# Mutations in a helical minibinder against a Limnohabitans TlpA family reductase

A protein surface that mixes nonpolar and charged groups poses a problem of balance. A binder must exclude water from the nonpolar parts without leaving the charges beside them buried and unpaired. Such a site, on a TlpA family protein disulfide reductase from Limnohabitans, was the target of a 63-residue minibinder that met it with two helices.

Target sequence: MLLSCLPLAAHAQFQKTPWPSAQASPVIDLMDLQGQRWTNERLKGRTVVLNFWATWCAPCKEEMPSLQTLHELGGGEPVVMGVNVRETASHVKRYVQATGIGFPVALDPQGDLARRWGVSVYPTTFLIGPDGRVRWRIQGEVDWTGAEADRWLNSLSSARP

Starting binder: QLRRLLRRYYRLVLRIARFFRRTMKFMREEGASEEERRAFERQMRRIFAEMRRRYKRERRRAQ

Predicted starting complex, target first:
């Protein structure tokens, strides 16, 4: 039977690994496209989903609906933030306006932030706990409205008994 | 109580639907392949199904 051809691609779309224990969590200090500054102090007490993406990245675009939905459902918990890598401000602003992405987007036009965070594939998403410590790196596409993502985010939120 | 829950659900669905419509329009304008567009549409369907499941769970808890 031809049972092995289809499901593996759908389920093997991401790799979830812990942030290296010997490595300090990078500092969050980001300016979004609306001019709002996002710092560790501002984010304290909230779980953060920090997503590195680009407009040419097909798997980034495939997960974007679920990421946008997570933002709409969450009421600020988790905080969803996008970092666009190596694209111009005008291109990214046009894309965000055209699609209606509602979560904060910061720019990384030189790739310096992606390098500091160890991003080598797209999308890469970091799950950051309420204490500001990076807990997980997720490389690849995720359904952010699915049961798996719910479990990850619930396990990080100290606001949830 | 039920009316407020249903209204909240519809507002969320409409906001997500707007995002989907605008993104599909952008994908067409940028020359996205038929495969990419179909994958996005499947994702859209999955998201709406999950929203419906969330609504049904909340409705049961409100009884």
């Amino acid at each position: 039977m031809l049972l092995s051809c289809l499901p593996l691609a759908a389920h093997a779309q991401f790799q979830k690994t812990p942030w290296p224990s010997a490595q300090a969590s990078p500092v969050i200090d980001l300016m979004d496209l609306q001019g709002q500054r996002w710092t560790n102090e501002r984010l304290k007490g909230r779980t953060v989903v920090l997503n590195f993406w680009a407009t040419w990245c097909a798997p980034c675009k495939e997960e974007m609906p679920s990421l946008q939905t997570l933002h709409e459902l969450g009421g600020g918990e988790p905080v969803v933030m996008g970092v666009n890598v190596r694209e111009t401000a005008s291109h990214v602003k046009r894309y965000v306006q055209a699609t209606g992405i509602g979560f904060p987007v910061a720019l990384d036009p030189q790739g310096d932030l992606a390098r500091r965070w160890g991003v080598s594939v797209y999308p890469t998403t970091f799950l950051i706990g309420p204490d500001g410590r990076v807990r997980w790196r997720i490389q690849g596409e995720v359904d952010w409205t699915g049961a798996e993502a719910d479990r990850w985010l619930n396990s990080l939120s100290s606001a949830r008994p | 109580q039920l009316r407020r829950l249903l209204r909240r659900y519809y507002r969320l669905v409409l906001r997500i639907a707007r995002f989907f419509r605008r993104t599909m329009k952008f994908m067409r304008e940028e020359g996205a392949s038929e495969e990419e567009r179909r994958a996005f549409e499947r994702q859209m369907r999955r998201i709406f199904a999950e929203m419906r499941r969330r609504y049904k769970r909340e409705r049961r808890r409100a009884q």

All structures were modeled, so every effect on binding is a prediction rather than a measurement. Each mutant was made from, and compared with, the best design so far, termed the template.

In the starting model, F19 of binder helix 1 lay against target M64, P65, Q68, T99, G100 and I101, with binder R15 and R22 making polar contacts on either side. Helix 2 ran past target P65, T69 and L73.

## R22D

Following R22D, the binder was predicted to hold the target less tightly. In the template, R22 of helix 1 hydrogen-bonded to the backbone of target Q97 and A98 and rested against A98 and T99. The mutant could not be placed reliably. Aspartate is short and cannot donate hydrogen bonds to backbone carbonyls, which probably accounted for the decline.

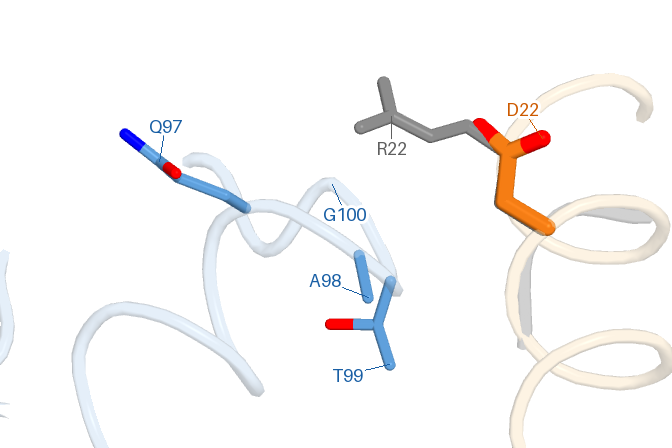
Binder mutation R22D beside target Q97, A98, T99 and G100, with the old side chain in gray, the new one in orange and target residues in blue. In every panel, a dashed line is a polar contact in that particular model; the text follows the consensus of the predictions, so the two can differ.

## E36D

The mutation E36D was made in helix 2, and the computed outcome was a decline in binding. Binder E36 had no persistent contact with the target, and the mutant gave no dependable pose. The contacts did not explain why a shorter side chain of the same charge fared worse.

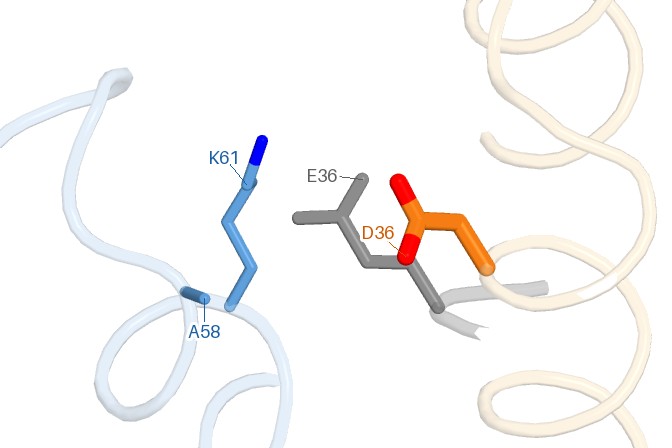
Binder mutation E36D, shown with target A58 and K61.

## I47K

The predicted effect of I47K on affinity was beneficial. I47, in helix 2, had packed against target P65, S66 and T69, whereas the lysine only grazed target D143, and the binder shifted. Binder F26 gained contact with target H91 and binder F40 with target K61, while binder Q43 moved its hydrogen bond from the backbone of target E62 to its side chain. Binder I16 and R54 lost contact with target Q68 and L73, respectively.

The benefit may have come from the new pose or from positive charge near an acidic surface, since the lysine itself made little contact. This mutant became the template.

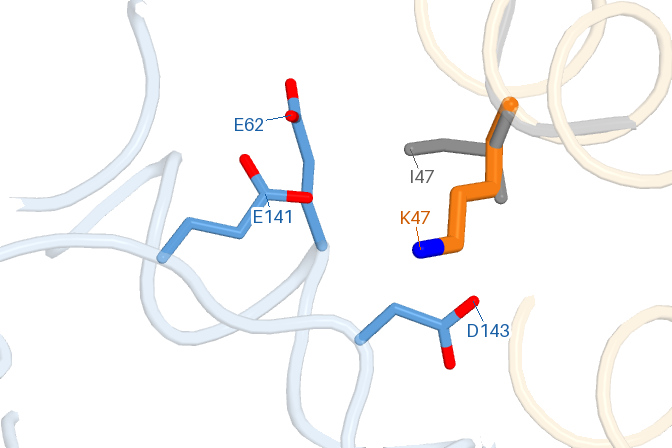
Binder mutation I47K in superposed models, with target E62, E141 and D143.

## E50Q

With E50Q, the binder was expected to bind about as tightly as the template. Neither glutamate nor glutamine at this helix 2 position engaged the target steadily, consistent with the charge mattering little there. The mutation was not retained.

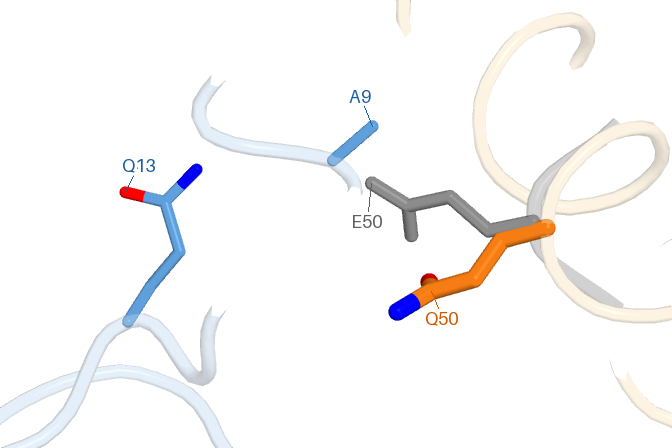
Binder mutation E50Q, shown with target A9 and Q13.

## R54Y

Helix 2 received R54Y, and predicted binding was essentially unchanged. Binder R54 had formed a salt bridge with target D143 and a hydrogen bond to the backbone of target T145, while tyrosine found no lasting partner. Those bonds may have contributed little overall, as is common where water competes for polar groups. The template was kept.

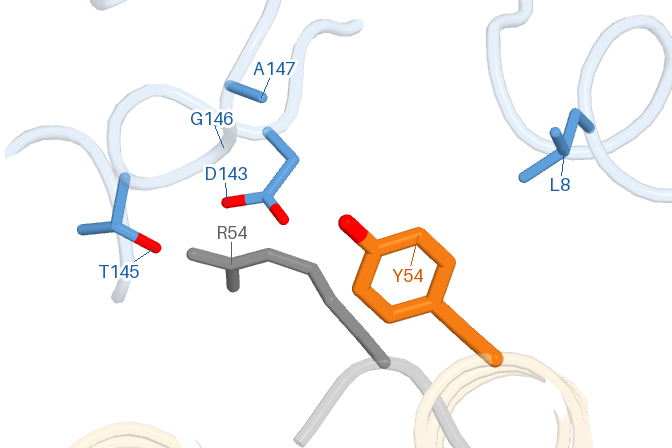
Binder mutation R54Y, shown with target L8, D143, T145, G146 and A147.

## R8M, F19S and E58W

The joint effect of R8M, F19S and E58W on computed affinity was strongly detrimental. In helix 1 of the template, F19 covered target M64, P65, T99 and I101, and R8 merely brushed target T145. E58, in helix 2, had no stable contact. No reliable complex emerged for the mutant. Loss of the aromatic ring was the likeliest cause, although this mutant could not separate the three effects.

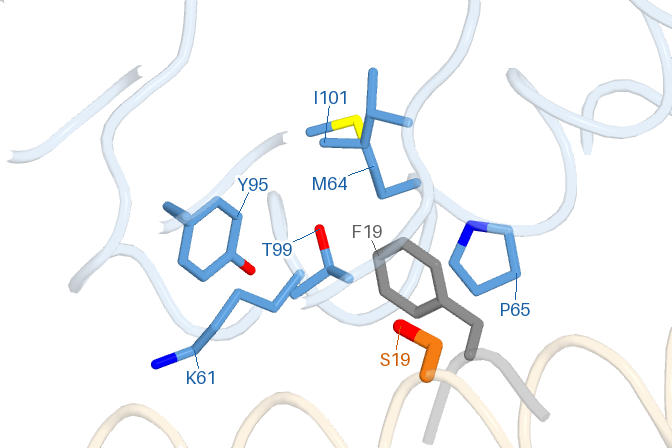
Binder mutation F19S, shown with target K61, M64, P65, Y95, T99 and I101.

## E50N

Following E50N, the binder was predicted to bind about as well as the template. Asparagine, like the glutamate it replaced, formed no consistent interaction with the target in this pose. The template remained the I47K mutant.

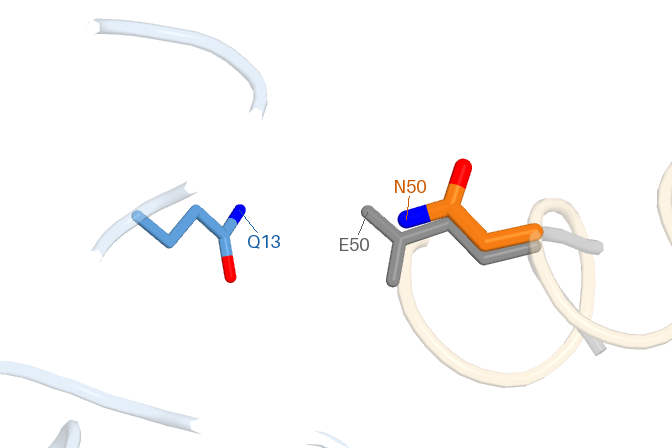
Binder mutation E50N, shown with target Q13.

## F19N

The single mutation F19N was introduced, and the modeled outcome was a large decline in binding. Binder F19 had lain on target M64, P65, T99 and I101, and with asparagine the binder's position became uncertain. A small polar side chain presumably could not cover this largely nonpolar patch, an inference that also fitted the mutant containing F19S.

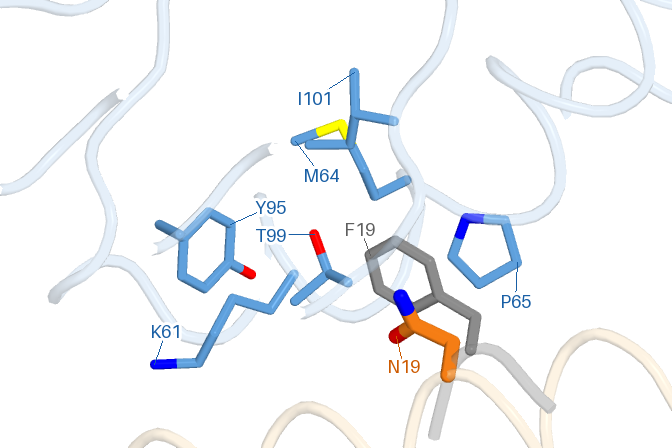
Binder mutation F19N, shown with target K61, M64, P65, Y95, T99 and I101.

## F40P

The expected effect of F40P on affinity was detrimental. Binder F40 had leaned on target K61, and the mutant had no well-defined binding mode. Proline removed the aromatic ring and, lacking a backbone amide hydrogen, may also have distorted helix 2.

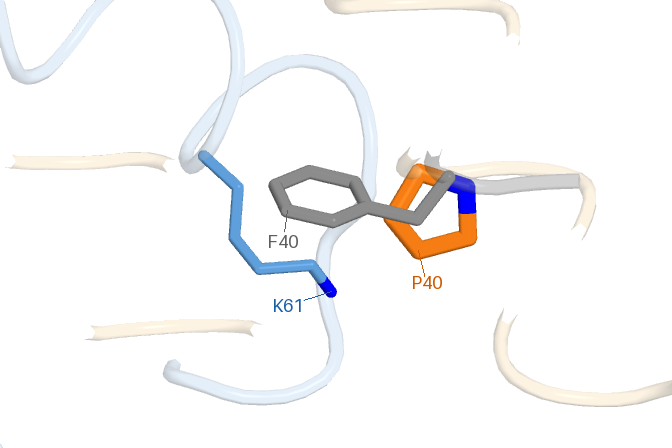
Binder mutation F40P in superposed models, with target K61.

## T23S

After T23S, the binder was predicted to bind less tightly. T23, in helix 1, made only glancing contact with target K61, Y95 and T99, yet the serine mutant could not be positioned with confidence. The lost methyl group may have helped fill the edge of the interface, but such light contacts offered no firm explanation.

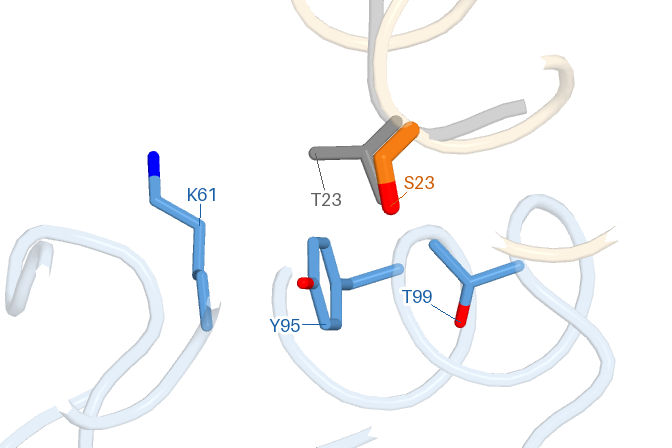
Binder mutation T23S, shown with target K61, Y95 and T99.

## Q43K

The mutation Q43K was made in helix 2, and the outcome was a large improvement in predicted binding. Glutamine had touched and hydrogen-bonded to target E62. Lysine stayed against that residue and formed salt bridges with both it and target E141, so a positive charge appeared to suit this pair of carboxylates better than a neutral amide. Packing also increased elsewhere, with binder F19, F40 and M44 meeting target Q68, E62 and P65, respectively. The template now carried Q43K and I47K.

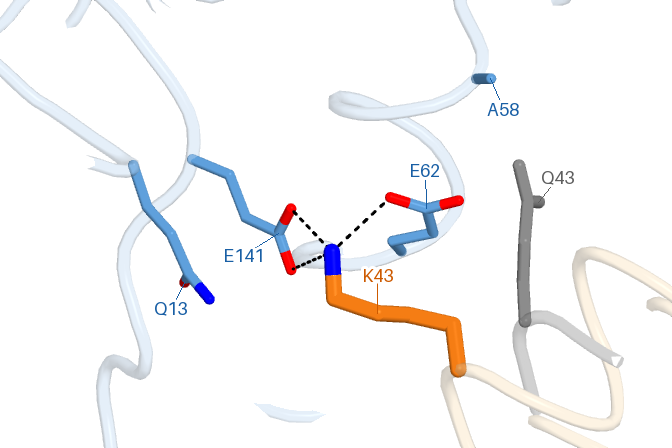
Binder mutation Q43K, shown with target Q13, A58, E62 and E141.

## I16H, M27Y and K47N

The combined effect of I16H, M27Y and K47N on modeled affinity was severely detrimental. In helix 1, I16 had contacted target P65, and M27 target K61. In the current template, binder K47 lay along target E62 and paired with target E141. The mutant yielded no trustworthy pose. Added polarity at position 16, bulk at 27 or lost charge at 47 could each have contributed.

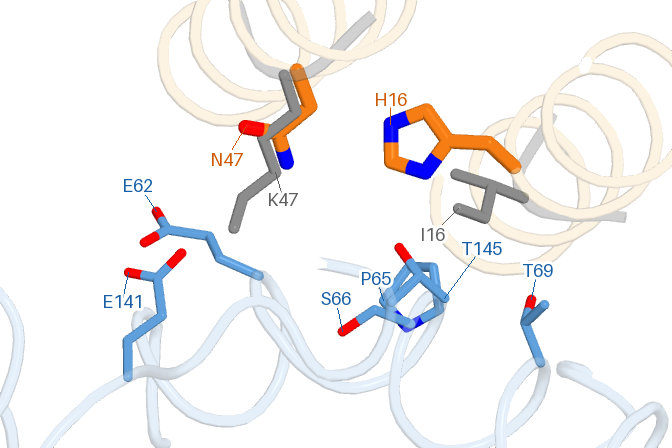
Binder mutations K47N and I16H in superposed models, with target E62, P65, S66, T69, E141 and T145.

## R15A

Following R15A, the binder was expected to bind far less tightly. R15, in helix 1, had stretched across target T69, E72 and L73 and formed a salt bridge with E72. Alanine reached only T69. Binder R22 also lost its packing against target A98, and binder K47 left target E62 and E141 for a salt bridge with D143. Both the length and the charge of the arginine probably helped to seat the binder.

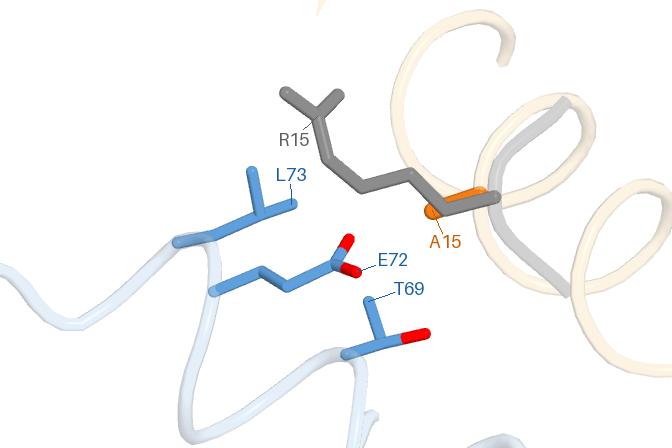
Binder mutation R15A, shown with target T69, E72 and L73.

## F40D

Helix 2 received F40D, and computed binding declined sharply. The phenylalanine had rested on target K61 and E62. Aspartate formed a salt bridge with K61, but binder F19 lost contact with target Q68, and binder R22 lost its hydrogen bonds to the backbone of target Q97 and A98. The new ion pair apparently did not compensate. Taken with F40P, this suggested that the position benefited from a large nonpolar side chain.

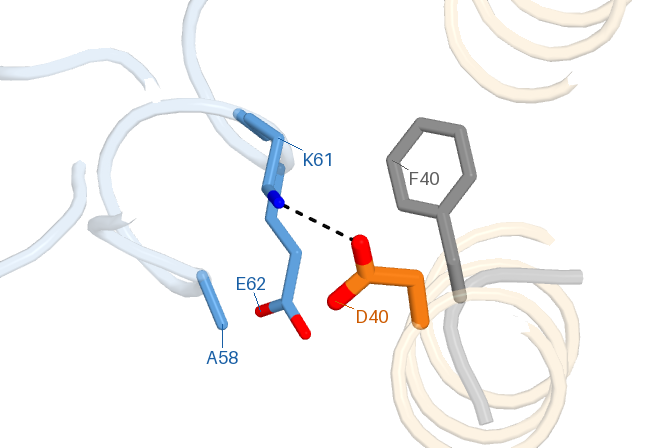
Binder mutation F40D, shown with target A58, K61 and E62.

## I16V

The predicted effect of I16V on affinity was detrimental. Both side chains at this helix 1 position touched target P65, but the mutant lost a salt bridge between binder R8 and target D150. The smaller valine may have filled the space less well and altered how the helix sat.

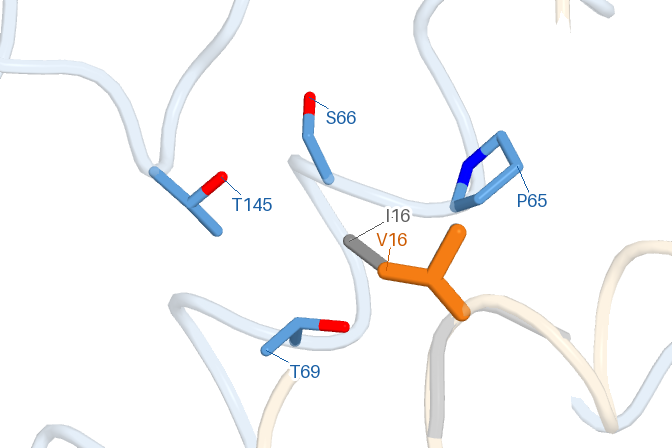
Binder mutation I16V, shown with target P65, S66, T69 and T145.

## A39R, K47V and E50N

With A39R, K47V and E50N together in helix 2, the binder was predicted to bind more tightly. Where A39 had lacked a steady partner, arginine lay against target E62 and formed a salt bridge with it. Position 47 gave up target E62 and E141, and valine instead packed against P65, S66, T69 and T145. Binder N50, replacing an unengaged glutamate, hydrogen-bonded to target D143 and to the side chain and backbone of T145.

The pose shifted. Binder L12 moved from target T145 to E72, and binder I16 gained target Q68 and T69, while binder R8 and R15 lost target D150 and T69, respectively. No single mutation could be credited. E50N alone had been neutral in an earlier template, so its new bonds probably depended on the changed surroundings. All three mutations were retained.

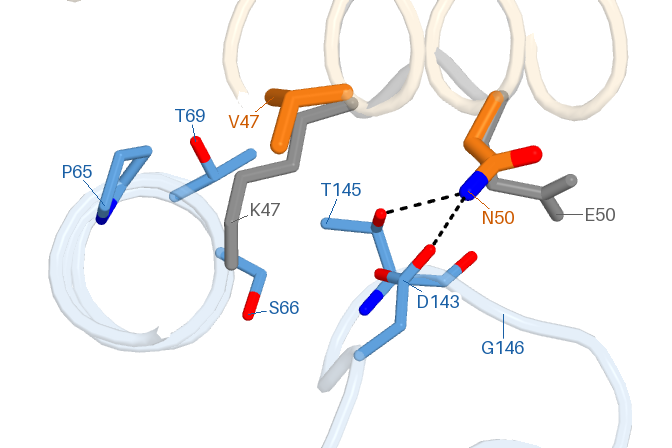
Binder mutations K47V and E50N in superposed models, with target P65, S66, T69, D143, T145 and G146.

## The design carrying A39R, Q43K, I47V and E50N

This last mutant was the best design overall. Its interface was modeled with confidence, and its predicted binding was far better than that of the starting binder.

Final binder: QLRRLLRRYYRLVLRIARFFRRTMKFMREEGASEEERRRFERKMRRVFANMRRRYKRERRRAQ

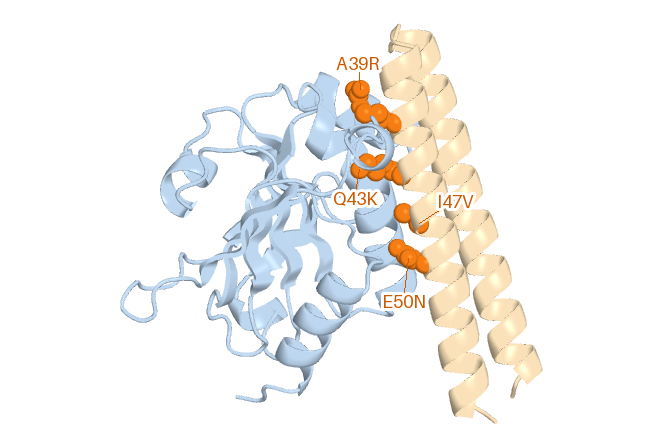
The whole final complex, with the target in pale blue, the binder in pale orange and side chains that differ from the start as orange spheres.

The predictions favored a nonpolar center flanked by long, positively charged side chains. On helix 1, this meant an aromatic F19 over the target patch around M64, P65 and I101, with isoleucine preferred to valine at position 16 and threonine to serine at 23. On either side, binder R15 paired with target E72, and binder R22 bonded to the backbone of target Q97 and A98.

On helix 2, the models favored a bulky F40 and, most clearly, lysine at position 43 facing target E62 and E141. Glutamate was preferred to aspartate at position 36, and in the final model it paired with target K61. Binder R39, V47 and N50 were supported only as a set, and position 47 accommodated lysine or valine in different poses. The predictions argued against small polar residues at position 19, short replacements for R15 or R22, and proline or aspartate at position 40, even where the exchange created a salt bridge.